Mutating an antibody Fv against LSm6

The target was the U6 snRNA-associated Sm-like protein LSm6: MSLRKQTPSDFLKQIIGRPVVVKLNSGVDYRGVLACLDGYMNIALEQTEEYVNGQLKNKYGDAFIQGNNVLRLCLKKKTKKPTIF

The starting antibody Fv, numbered sequentially along each chain, was: VH: QVHLVQSGSELKKPGASVKVSCKASGYTFTNHDIKWVRQAPGQGLEWMGWIFINIGILAYAQGFTGRFVFSLDTSVDTAFLEISSLKTEDTGIYYCATDLVDPGSPPIQPTNYKEVWGRGTLVTVSS VL: QSVLTQPPSASGTPGQSVNISCSGSSSNIGREFVYWYQQLPGTAPKLLIYRDNQRPSGVPDRFSGSKSDTSASLAISGLRSEDEADYYCATYDRSLQTDLFGGGTKLTVL

This is the structural model for those sequences.
């Protein structure tokens, strides 16, 4: 598999500072503002919230996620109001 | 026992290509990143970039966005570094490395981290 | 040359302590975790310190990391001849959006 032609690397750099959803293989979602993704497996998020089955379970503020269990990294849709918890 | 086994030394002429392999064993290959690091003779370490395999993200460091290509073959748990249009300044040792996730480390605010490095592949480019 | 500046050399005598500095900026050390690597002659680098001041399993506690503002320091106490190696700091730089290595410090144990 060649990742160079299909990598979202440039896309990821464009979304730094944006709200994202980090979806784990376990089904847990983390939502926050993407601060960085580095070669030390840090996905650094600000204003981080943990969701399980659509329900808010924890808040972490500034946090980092070890990326070995990450399934997906998606931009959060823009809204004018907070999501109902 | 986690191992990264790198391919053997390469002797190339300018303009040729080389493909260095890094075969992983002892862990779930797709759950971890692969980092590539270069060290020119008598010089320091240079971060080339990394592959975040789970989500297919590549990050190339500045200066490595052209002739350098990272790739994978997950059927044999192997990462590759290909260098095209070789120049004499590409001479050096090329390392692959991965992180390890200790059992019991949480995915958020993890409390453990360690790395395993390959022994390096010497690439010599001379006319 | 290197965005992360280290002294090119350092020295100490067996049993003493040495500090190896790493100077950066607010876009790297001031905002991101610092990592330290040891490279013994003819071998691959080995992680000594992660996330500023943590030791991987198997690294002796005579190695310690610290940072203040935009600078980091690796302290090695109880120096041994086997500590003679090159030492590199590393971190992420948010402005460059890339990982960085320092230029390295060659430690000699006299």
């Amino acid at each position: 598999m060649s990742l160079r032609k299909q990598t979202p690397s440039d896309f990821l750099k464009q979304i730094i500072g944006r709200p994202v959803v980090v979806k784990l293989n376990s089904g847990v979602d983390y939502r926050g503002v993407l601060a960085c993704l580095d070669g030390y497996m840090n996905i650094a998020l600000e204003q981080t919230e943990e969701y399980v089955n659509g329900q808010l379970k924890n808040k972490y503020g500034d946090a980092f996620i070890q990326g070995n269990n990450v399934l997906r990294l998606c931009l959060k849709k823009k809204t004018k109001k907070p999501t109902i918890f | 026992q986690v191992h990264l086994v790198q391919s053997g030394s390469e002797l190339k002429k300018p303009g040729a290509s080389v493909k260095v392999s890094c075969k992983a064993s002892g862990y779930t290959f797709t759950n971890h990143d692969i980092k590539w690091v270069r060290q020119a003779p008598g010089q320091g370490l240079e971060w080339m970039g990394w592959i975040f395999i789970n989500i297919g993200i590549l990050a190339y460091a500045q200066g490595f966005t052209g002739r350098f290509v990272f790739s994978l073959d997950t059927s044999v748990d192997t990462a590759f570094l290909e260098i095209s249009s070789l120049k004499t300044e590409d001479t050096g040792i090329y390392y692959c490395a991965t992180d390890l996730v200790d059992p019991g480390s949480p995915p958020i605010q993890p409390t453990n981290y360690k790395e395993v490095w390959g022994r390096g592949t010497l690439v010599t480019v001379s006319s | 040359q290197s965005v992360l500046t280290q002294p090119p050399s350092a020295s100490g005598t067996p049993g003493q302590s040495v500090n190896i500095s790493c100077s950066g900026s607010s876009s790297n050390i001031g905002r991101e975790f610092v990592y330290w690597y040891q490279q013994l002659p003819g071998t691959a680098p080995k992680l000594l310190i992660y996330r500023d001041n943590q030791r991987p399993s198997g690294v002796p506690d005579r190695f310690s990391g610290s940072k203040s503002d935009t600078s980091a320091s690796l302290a090695i106490s109880g120096l041994r001849s086997e500590d003679e190696a090159d030492y590199y700091c590393a971190t992420y730089d948010r402005s460059l959006q890339t990982d960085l290595f320092g230029g390295g410090t060659k430690l000699t144990v006299l």

Every structure and effect described here was predicted, and none was measured.

The first variant carried heavy-chain N54R in CDR-H2, where the asparagine hydrogen-bonded to the backbone of target V70. Predicted binding was much weaker than for the starting design, which remained the template. The model could not place this variant on the target with confidence. A short amide suits a close approach to exposed backbone, and the long, charged arginine probably did not fit the same space.

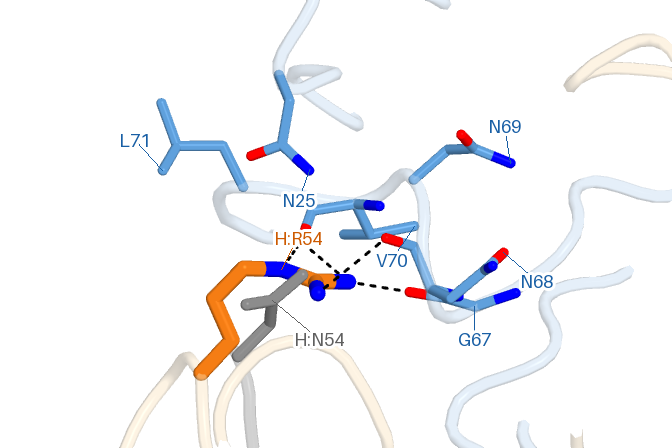
Heavy-chain N54R, with the old side chain in gray, the new one in orange, and target residues including G67, N68 and V70 in blue. The close-ups each come from a single predicted structure, whose polar contacts are dashed; the text follows the consensus of the predictions, so the two can differ.

Heavy-chain D99L changed a CDR-H3 aspartate that lay against target M41 and hydrogen-bonded to target Q66. Predicted affinity increased greatly, and this variant became the template. The leucine contacted both Y40 and M41 of the target, while its backbone hydrogen-bonded to target N68. Heavy-chain Y113 traded its contact with target Y40 for a hydrogen bond to Q66, light-chain E32 met target F64, and heavy-chain L58 lost a backbone hydrogen bond to target S9. Burying a charge beside methionine is costly, so a nonpolar side chain probably suited this patch better, particularly as Q66 found another partner.

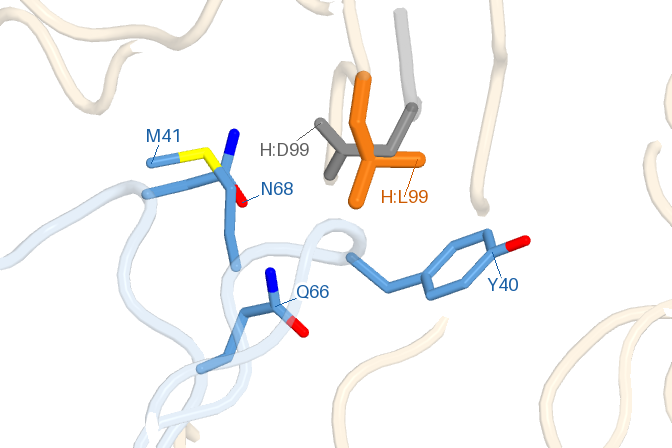
Heavy-chain D99L with target Y40, M41, Q66 and N68.

Further along CDR-H3, heavy-chain I108L altered a residue nestled against target Y30, Y60 and I65. The mutation was predicted to be advantageous and joined D99L in the template. Leucine touched the same target residues, and elsewhere heavy-chain I57 lost contact with target F11. These contacts do not explain the gain, although moving the side-chain branch away from the backbone may have eased the fit against this largely aromatic surface.

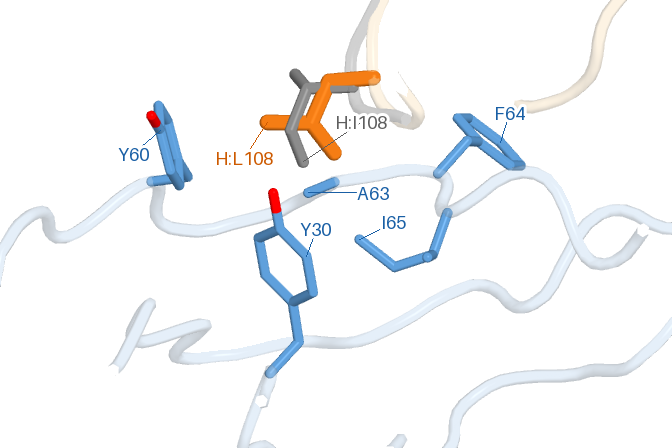
Heavy-chain I108L with target Y30, Y60, A63, F64 and I65.

Light-chain Y35F removed the hydroxyl from a CDR-L1 tyrosine that rested against target Y40 and hydrogen-bonded to target N42. By the model, this variant was far less likely to bind than the template. The ring still met Y40, and heavy-chain I57 regained target F11, but the bond to N42 was gone. That hydrogen bond therefore appeared to supply something the ring alone could not.

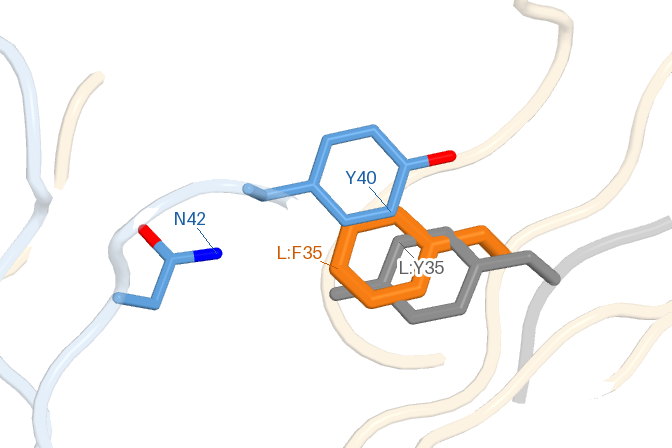
Light-chain Y35F beside target Y40 and N42.

In CDR-H1, heavy-chain H32I replaced a histidine that only grazed target M41 and N68. The change was expected to hurt badly and was not kept. Isoleucine made no consistent contact with the target. So small a loss of contact hardly accounts for the result; the histidine may instead have supported the loop next to heavy-chain D33, which lay against target M41.

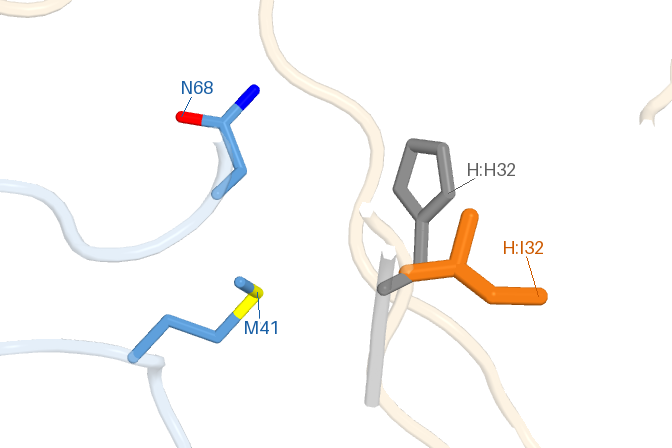
Heavy-chain H32I with target M41 and N68.

Heavy-chain P107I changed a CDR-H3 proline that touched target L24 and Y30 and shared a backbone-to-backbone hydrogen bond with target Q66. Predicted affinity decreased sharply. Isoleucine contacted target Y30, Y60 and I65, the patch that heavy-chain L108 occupied in the template, while heavy-chain P106 took over L24 and Y30. The bond to Q66 disappeared, as did those from heavy-chain N54 to target G67 and heavy-chain L99 to target N68. The loop seemed to have slipped by a residue, suggesting that the rigid proline had kept its backbone aligned with the target strand.

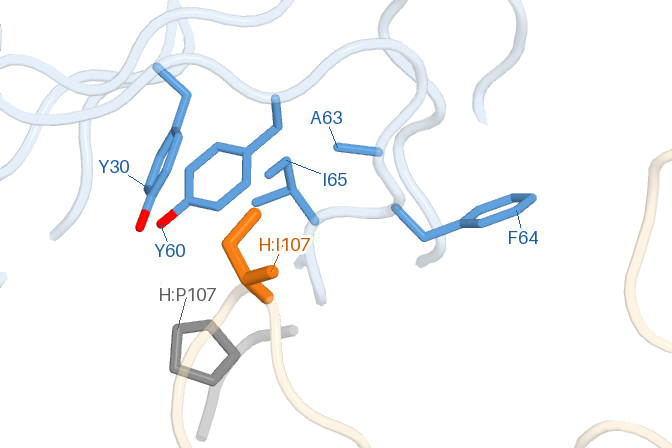
Heavy-chain P107I, with the old binder laid onto the new pose, near target Y30, Y60 and I65.

Heavy-chain W50F put a smaller aromatic ring in CDR-H2, where tryptophan covered target L12, L37, D38 and G39. It was predicted to be tolerated, with essentially no change in binding, and the template kept its tryptophan. Phenylalanine still spanned L37 through G39 but did not reach L12. Heavy-chain V101 also lost contact with target N68, and heavy-chain P103 lost a backbone hydrogen bond to target N69. A flat ring over L37 through G39 was apparently sufficient here.

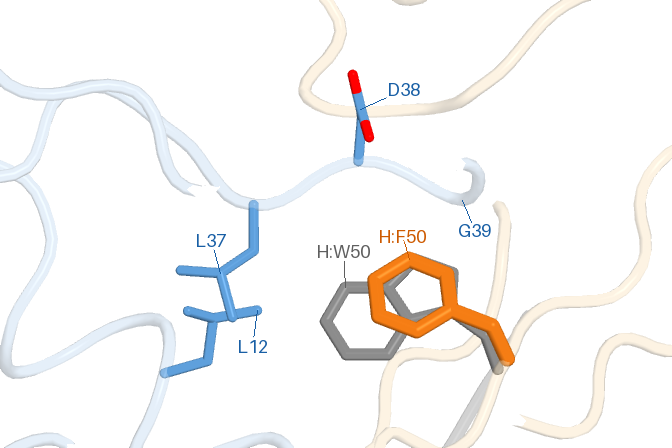
Heavy-chain W50F with target L12, L37, D38 and G39.

The next variant, heavy-chain P110I, replaced a CDR-H3 proline lying against target Q66. Its predicted binding was far weaker than the template's. Isoleucine kept the same partner, so the contacts offer no explanation. Because proline restricts backbone rotation, one possibility is that it had held the loop in a shape ready to bind.

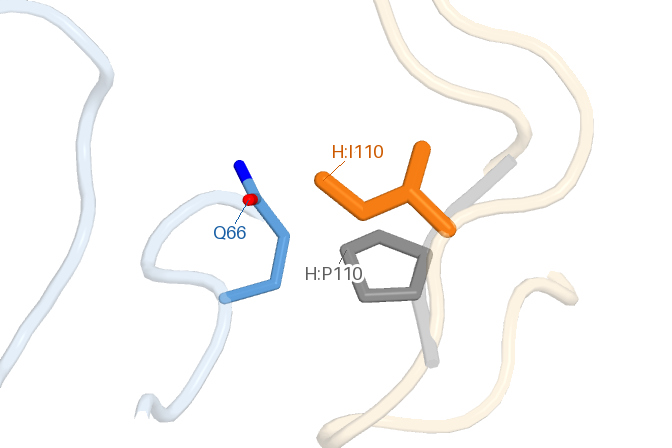
Heavy-chain P110I beside target Q66.

Light-chain R94K exchanged one positive residue for another in CDR-L3, where arginine lightly brushed target A35, C36, A44, E46 and F64. The exchange was predicted to be highly damaging. Lysine retained only a faint contact with A35. Light-chain E32 also parted from target F64 and heavy-chain I55 from target L73, and heavy-chain P103 lost its bond to target N69, though heavy-chain I57 gained target F11. Arginine's broad guanidinium group may have steadied this edge of the interface in a way that charge alone did not.

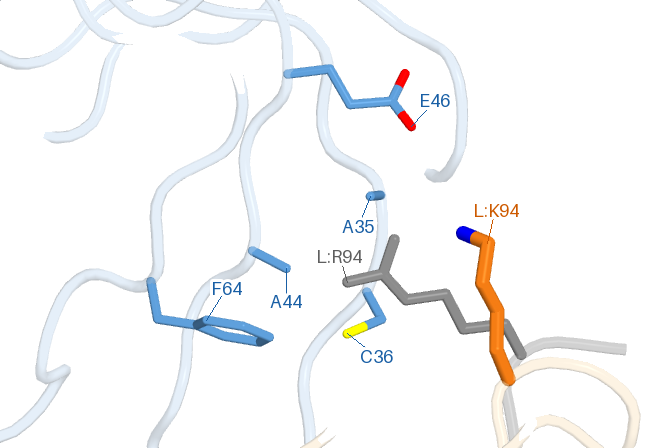
Light-chain R94K with target A35, C36, A44, E46 and F64.

Heavy-chain I55Y enlarged a CDR-H2 residue that sat against target V70, R72 and L73. The model rated the variant much less likely to bind and gave no reliable arrangement for the complex. A compact aliphatic group had suited the valine, the leucine and perhaps the hydrocarbon stem of the arginine, whereas tyrosine was plausibly too bulky.

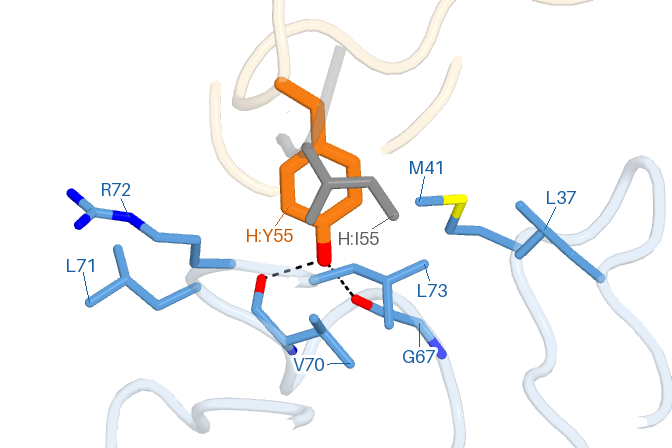
Heavy-chain I55Y among target residues including V70, R72 and L73.

In CDR-L2, light-chain R51Q removed the charge from a residue in marginal contact with target N42. Predicted affinity decreased, leaving the template unchanged. Glutamine touched N42 just as lightly, so direct contacts do not account for the difference. The positive charge may have helped to offset acidic residues such as light-chain E32 and target D38, which lay close to each other.

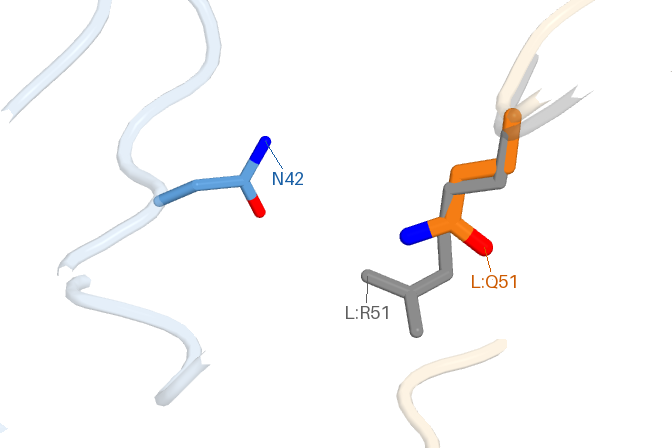
Light-chain R51Q near target N42.

Heavy-chain L58P replaced a CDR-H2 leucine that contacted L3 near the target's N terminus. This mutation was expected to hurt severely, and the position of the antibody on the target became uncertain. Proline has no backbone NH and allows few backbone angles, so it may have distorted this stretch of the antibody as well as removing a hydrophobic contact.

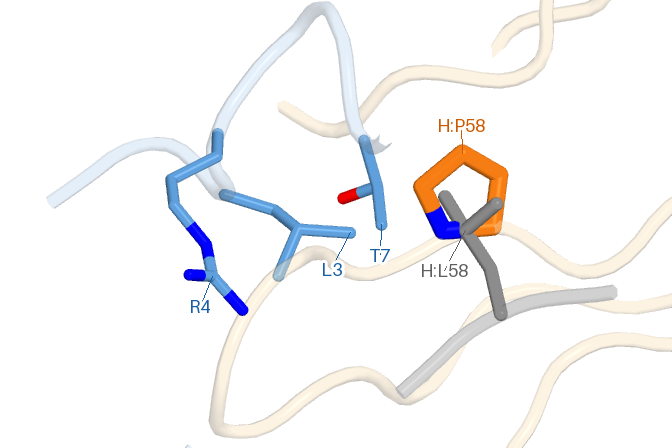
Heavy-chain L58P, with the variant laid onto the template's pose, near target L3, R4 and T7.

Light-chain A90F added a ring at a CDR-L3 position where alanine scarcely reached target Y40. Predicted binding became much weaker. Phenylalanine did press against Y40, which also gained hydrogen bonds from heavy-chain E115 and light-chain Y37. However, heavy-chain W47 lost Y40, heavy-chain W50 lost target L12, and heavy-chain F52 exchanged target L37 for G67. The added bulk probably repositioned Y40 and disturbed the surrounding fit, at a cost the new contacts did not repay.

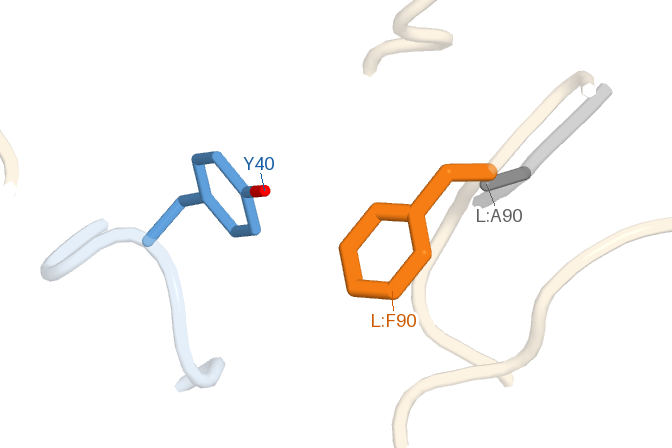
Light-chain A90F beside target Y40.

Heavy-chain P110S put a small polar residue in place of the proline that leaned on target Q66. A large decrease in predicted affinity followed, and the modelled complex was too uncertain for its contacts to be read. Since both isoleucine and serine fared poorly, the likely requirement here was proline's constraint on the backbone.

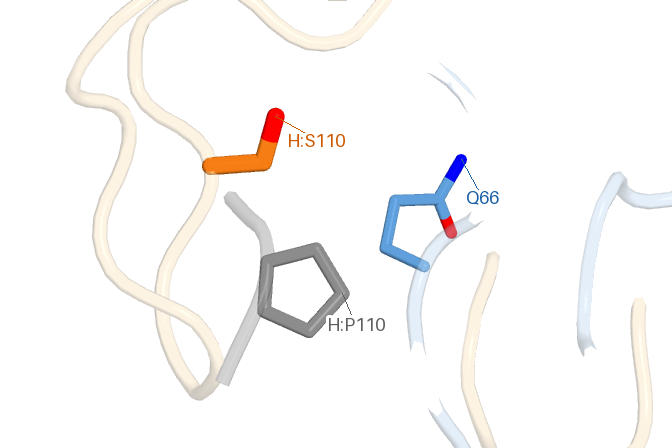
Heavy-chain P110S, with the variant laid onto the template's pose, beside target Q66.

Heavy-chain L108W introduced a large aromatic side chain where leucine met target Y30, Y60 and I65. By the model, this variant was less likely to bind than the template. Tryptophan kept Y30 but lost Y60 and I65, while heavy-chain I57 regained target F11. Taken with the isoleucine result, this suggested that the patch rewarded a particular shape more than added hydrophobic bulk.

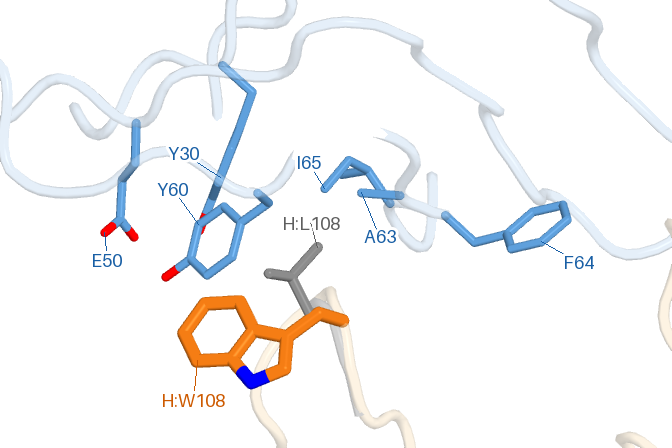
Heavy-chain L108W among target residues including Y30, Y60 and I65.

Heavy-chain W50I substituted a branched aliphatic residue for the tryptophan lying across target L12, L37, D38 and G39. It was predicted to be very damaging. Isoleucine reached only G39. Heavy-chain F52 picked up target D38, but heavy-chain I55 lost target L73 and heavy-chain L72 lost target L3. Given that phenylalanine was tolerated, this position seemed to need a broad aromatic face, with hydrophobicity alone falling short.

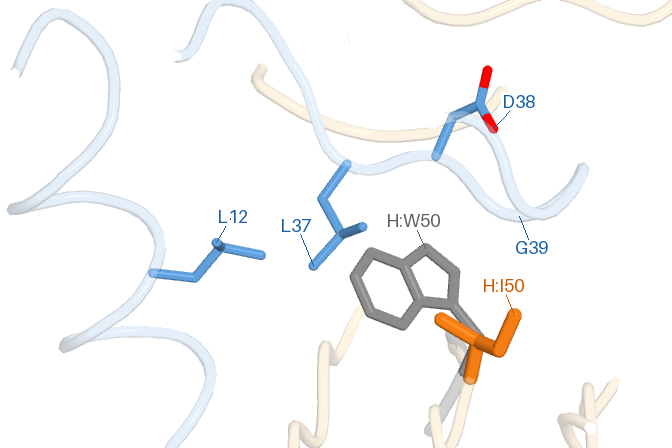
Heavy-chain W50I with target L12, L37, D38 and G39.

Heavy-chain P107G removed the ring that touched target L24 and Y30, at the position whose backbone paired with target Q66. Binding was predicted to be far weaker, and no dependable complex emerged. Glycine offers no side chain for packing and makes a loop more flexible. Like the isoleucine variant, it pointed to a role for proline in setting the loop's shape.

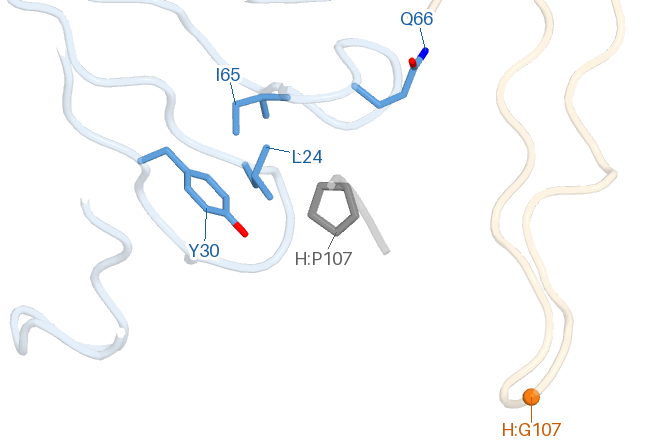
Heavy-chain P107G, with the variant laid onto the template's pose, near target L24, Y30, I65 and Q66.

Light-chain Y35S kept a hydroxyl but dropped the ring of the tyrosine that contacted target Y40 and hydrogen-bonded to target N42. The mutation was expected to hurt greatly, and the model could not settle on how the variant would sit. Serine was probably too short to reach either partner. Together with Y35F, this implied that the ring and the hydroxyl at its tip were both needed.

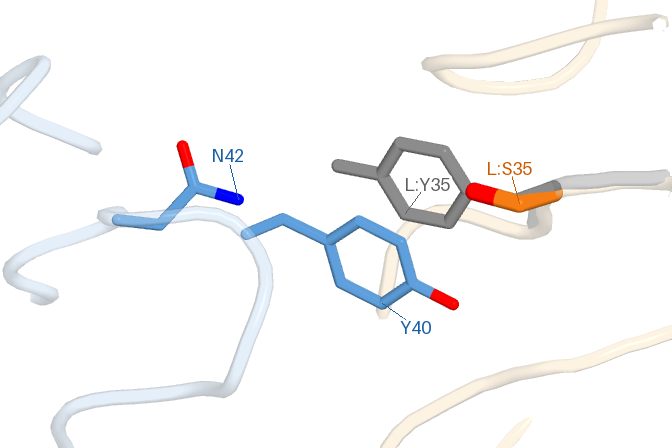
Light-chain Y35S, with the variant laid onto the template's pose, beside target Y40 and N42.

The best design overall was heavy-chain D99L+I108L, with much stronger predicted binding than the starting antibody and a confidently modelled interface. Its sequence was: VH: QVHLVQSGSELKKPGASVKVSCKASGYTFTNHDIKWVRQAPGQGLEWMGWIFINIGILAYAQGFTGRFVFSLDTSVDTAFLEISSLKTEDTGIYYCATLLVDPGSPPLQPTNYKEVWGRGTLVTVSS VL: QSVLTQPPSASGTPGQSVNISCSGSSSNIGREFVYWYQQLPGTAPKLLIYRDNQRPSGVPDRFSGSKSDTSASLAISGLRSEDEADYYCATYDRSLQTDLFGGGTKLTVL

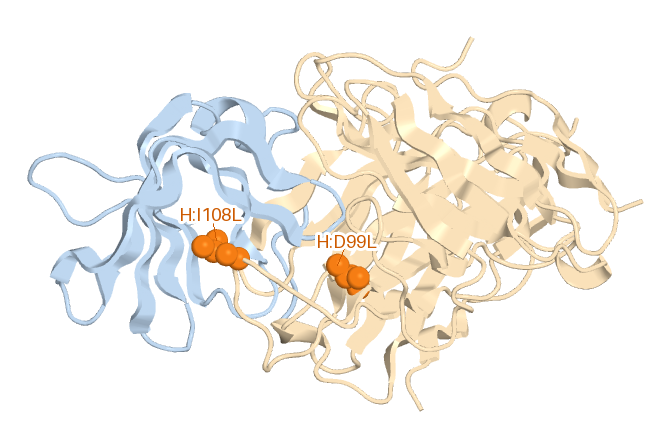
The whole final complex, with the target in pale blue, the antibody in pale orange, and the side chains of heavy-chain D99L+I108L as orange spheres.

Against LSm6, the predictions favored a CDR-H3 that combined well-fitted nonpolar side chains with a constrained backbone. Leucine was preferred to aspartate at heavy-chain position 99, against target Y40 and M41, and to isoleucine or tryptophan at heavy-chain position 108, against target Y30, Y60 and I65. Proline was favored at heavy-chain positions 107 and 110, where the loop ran along target Q66. In CDR-H2, the model favored an aromatic ring at heavy-chain position 50 over target L37 through G39, the short amide of heavy-chain N54 against the target backbone, and the compact heavy-chain I55 against target V70, R72 and L73. It also preferred a full tyrosine at light-chain position 35, able to engage both target Y40 and N42.

The predictions argued against extra bulk at heavy-chain positions 54, 55 and 108 or light-chain position 90, and against proline at heavy-chain position 58. They also favored retaining heavy-chain H32 and light-chain R51 and R94, whose replacement weakened predicted binding even though they made only slight contact with the target.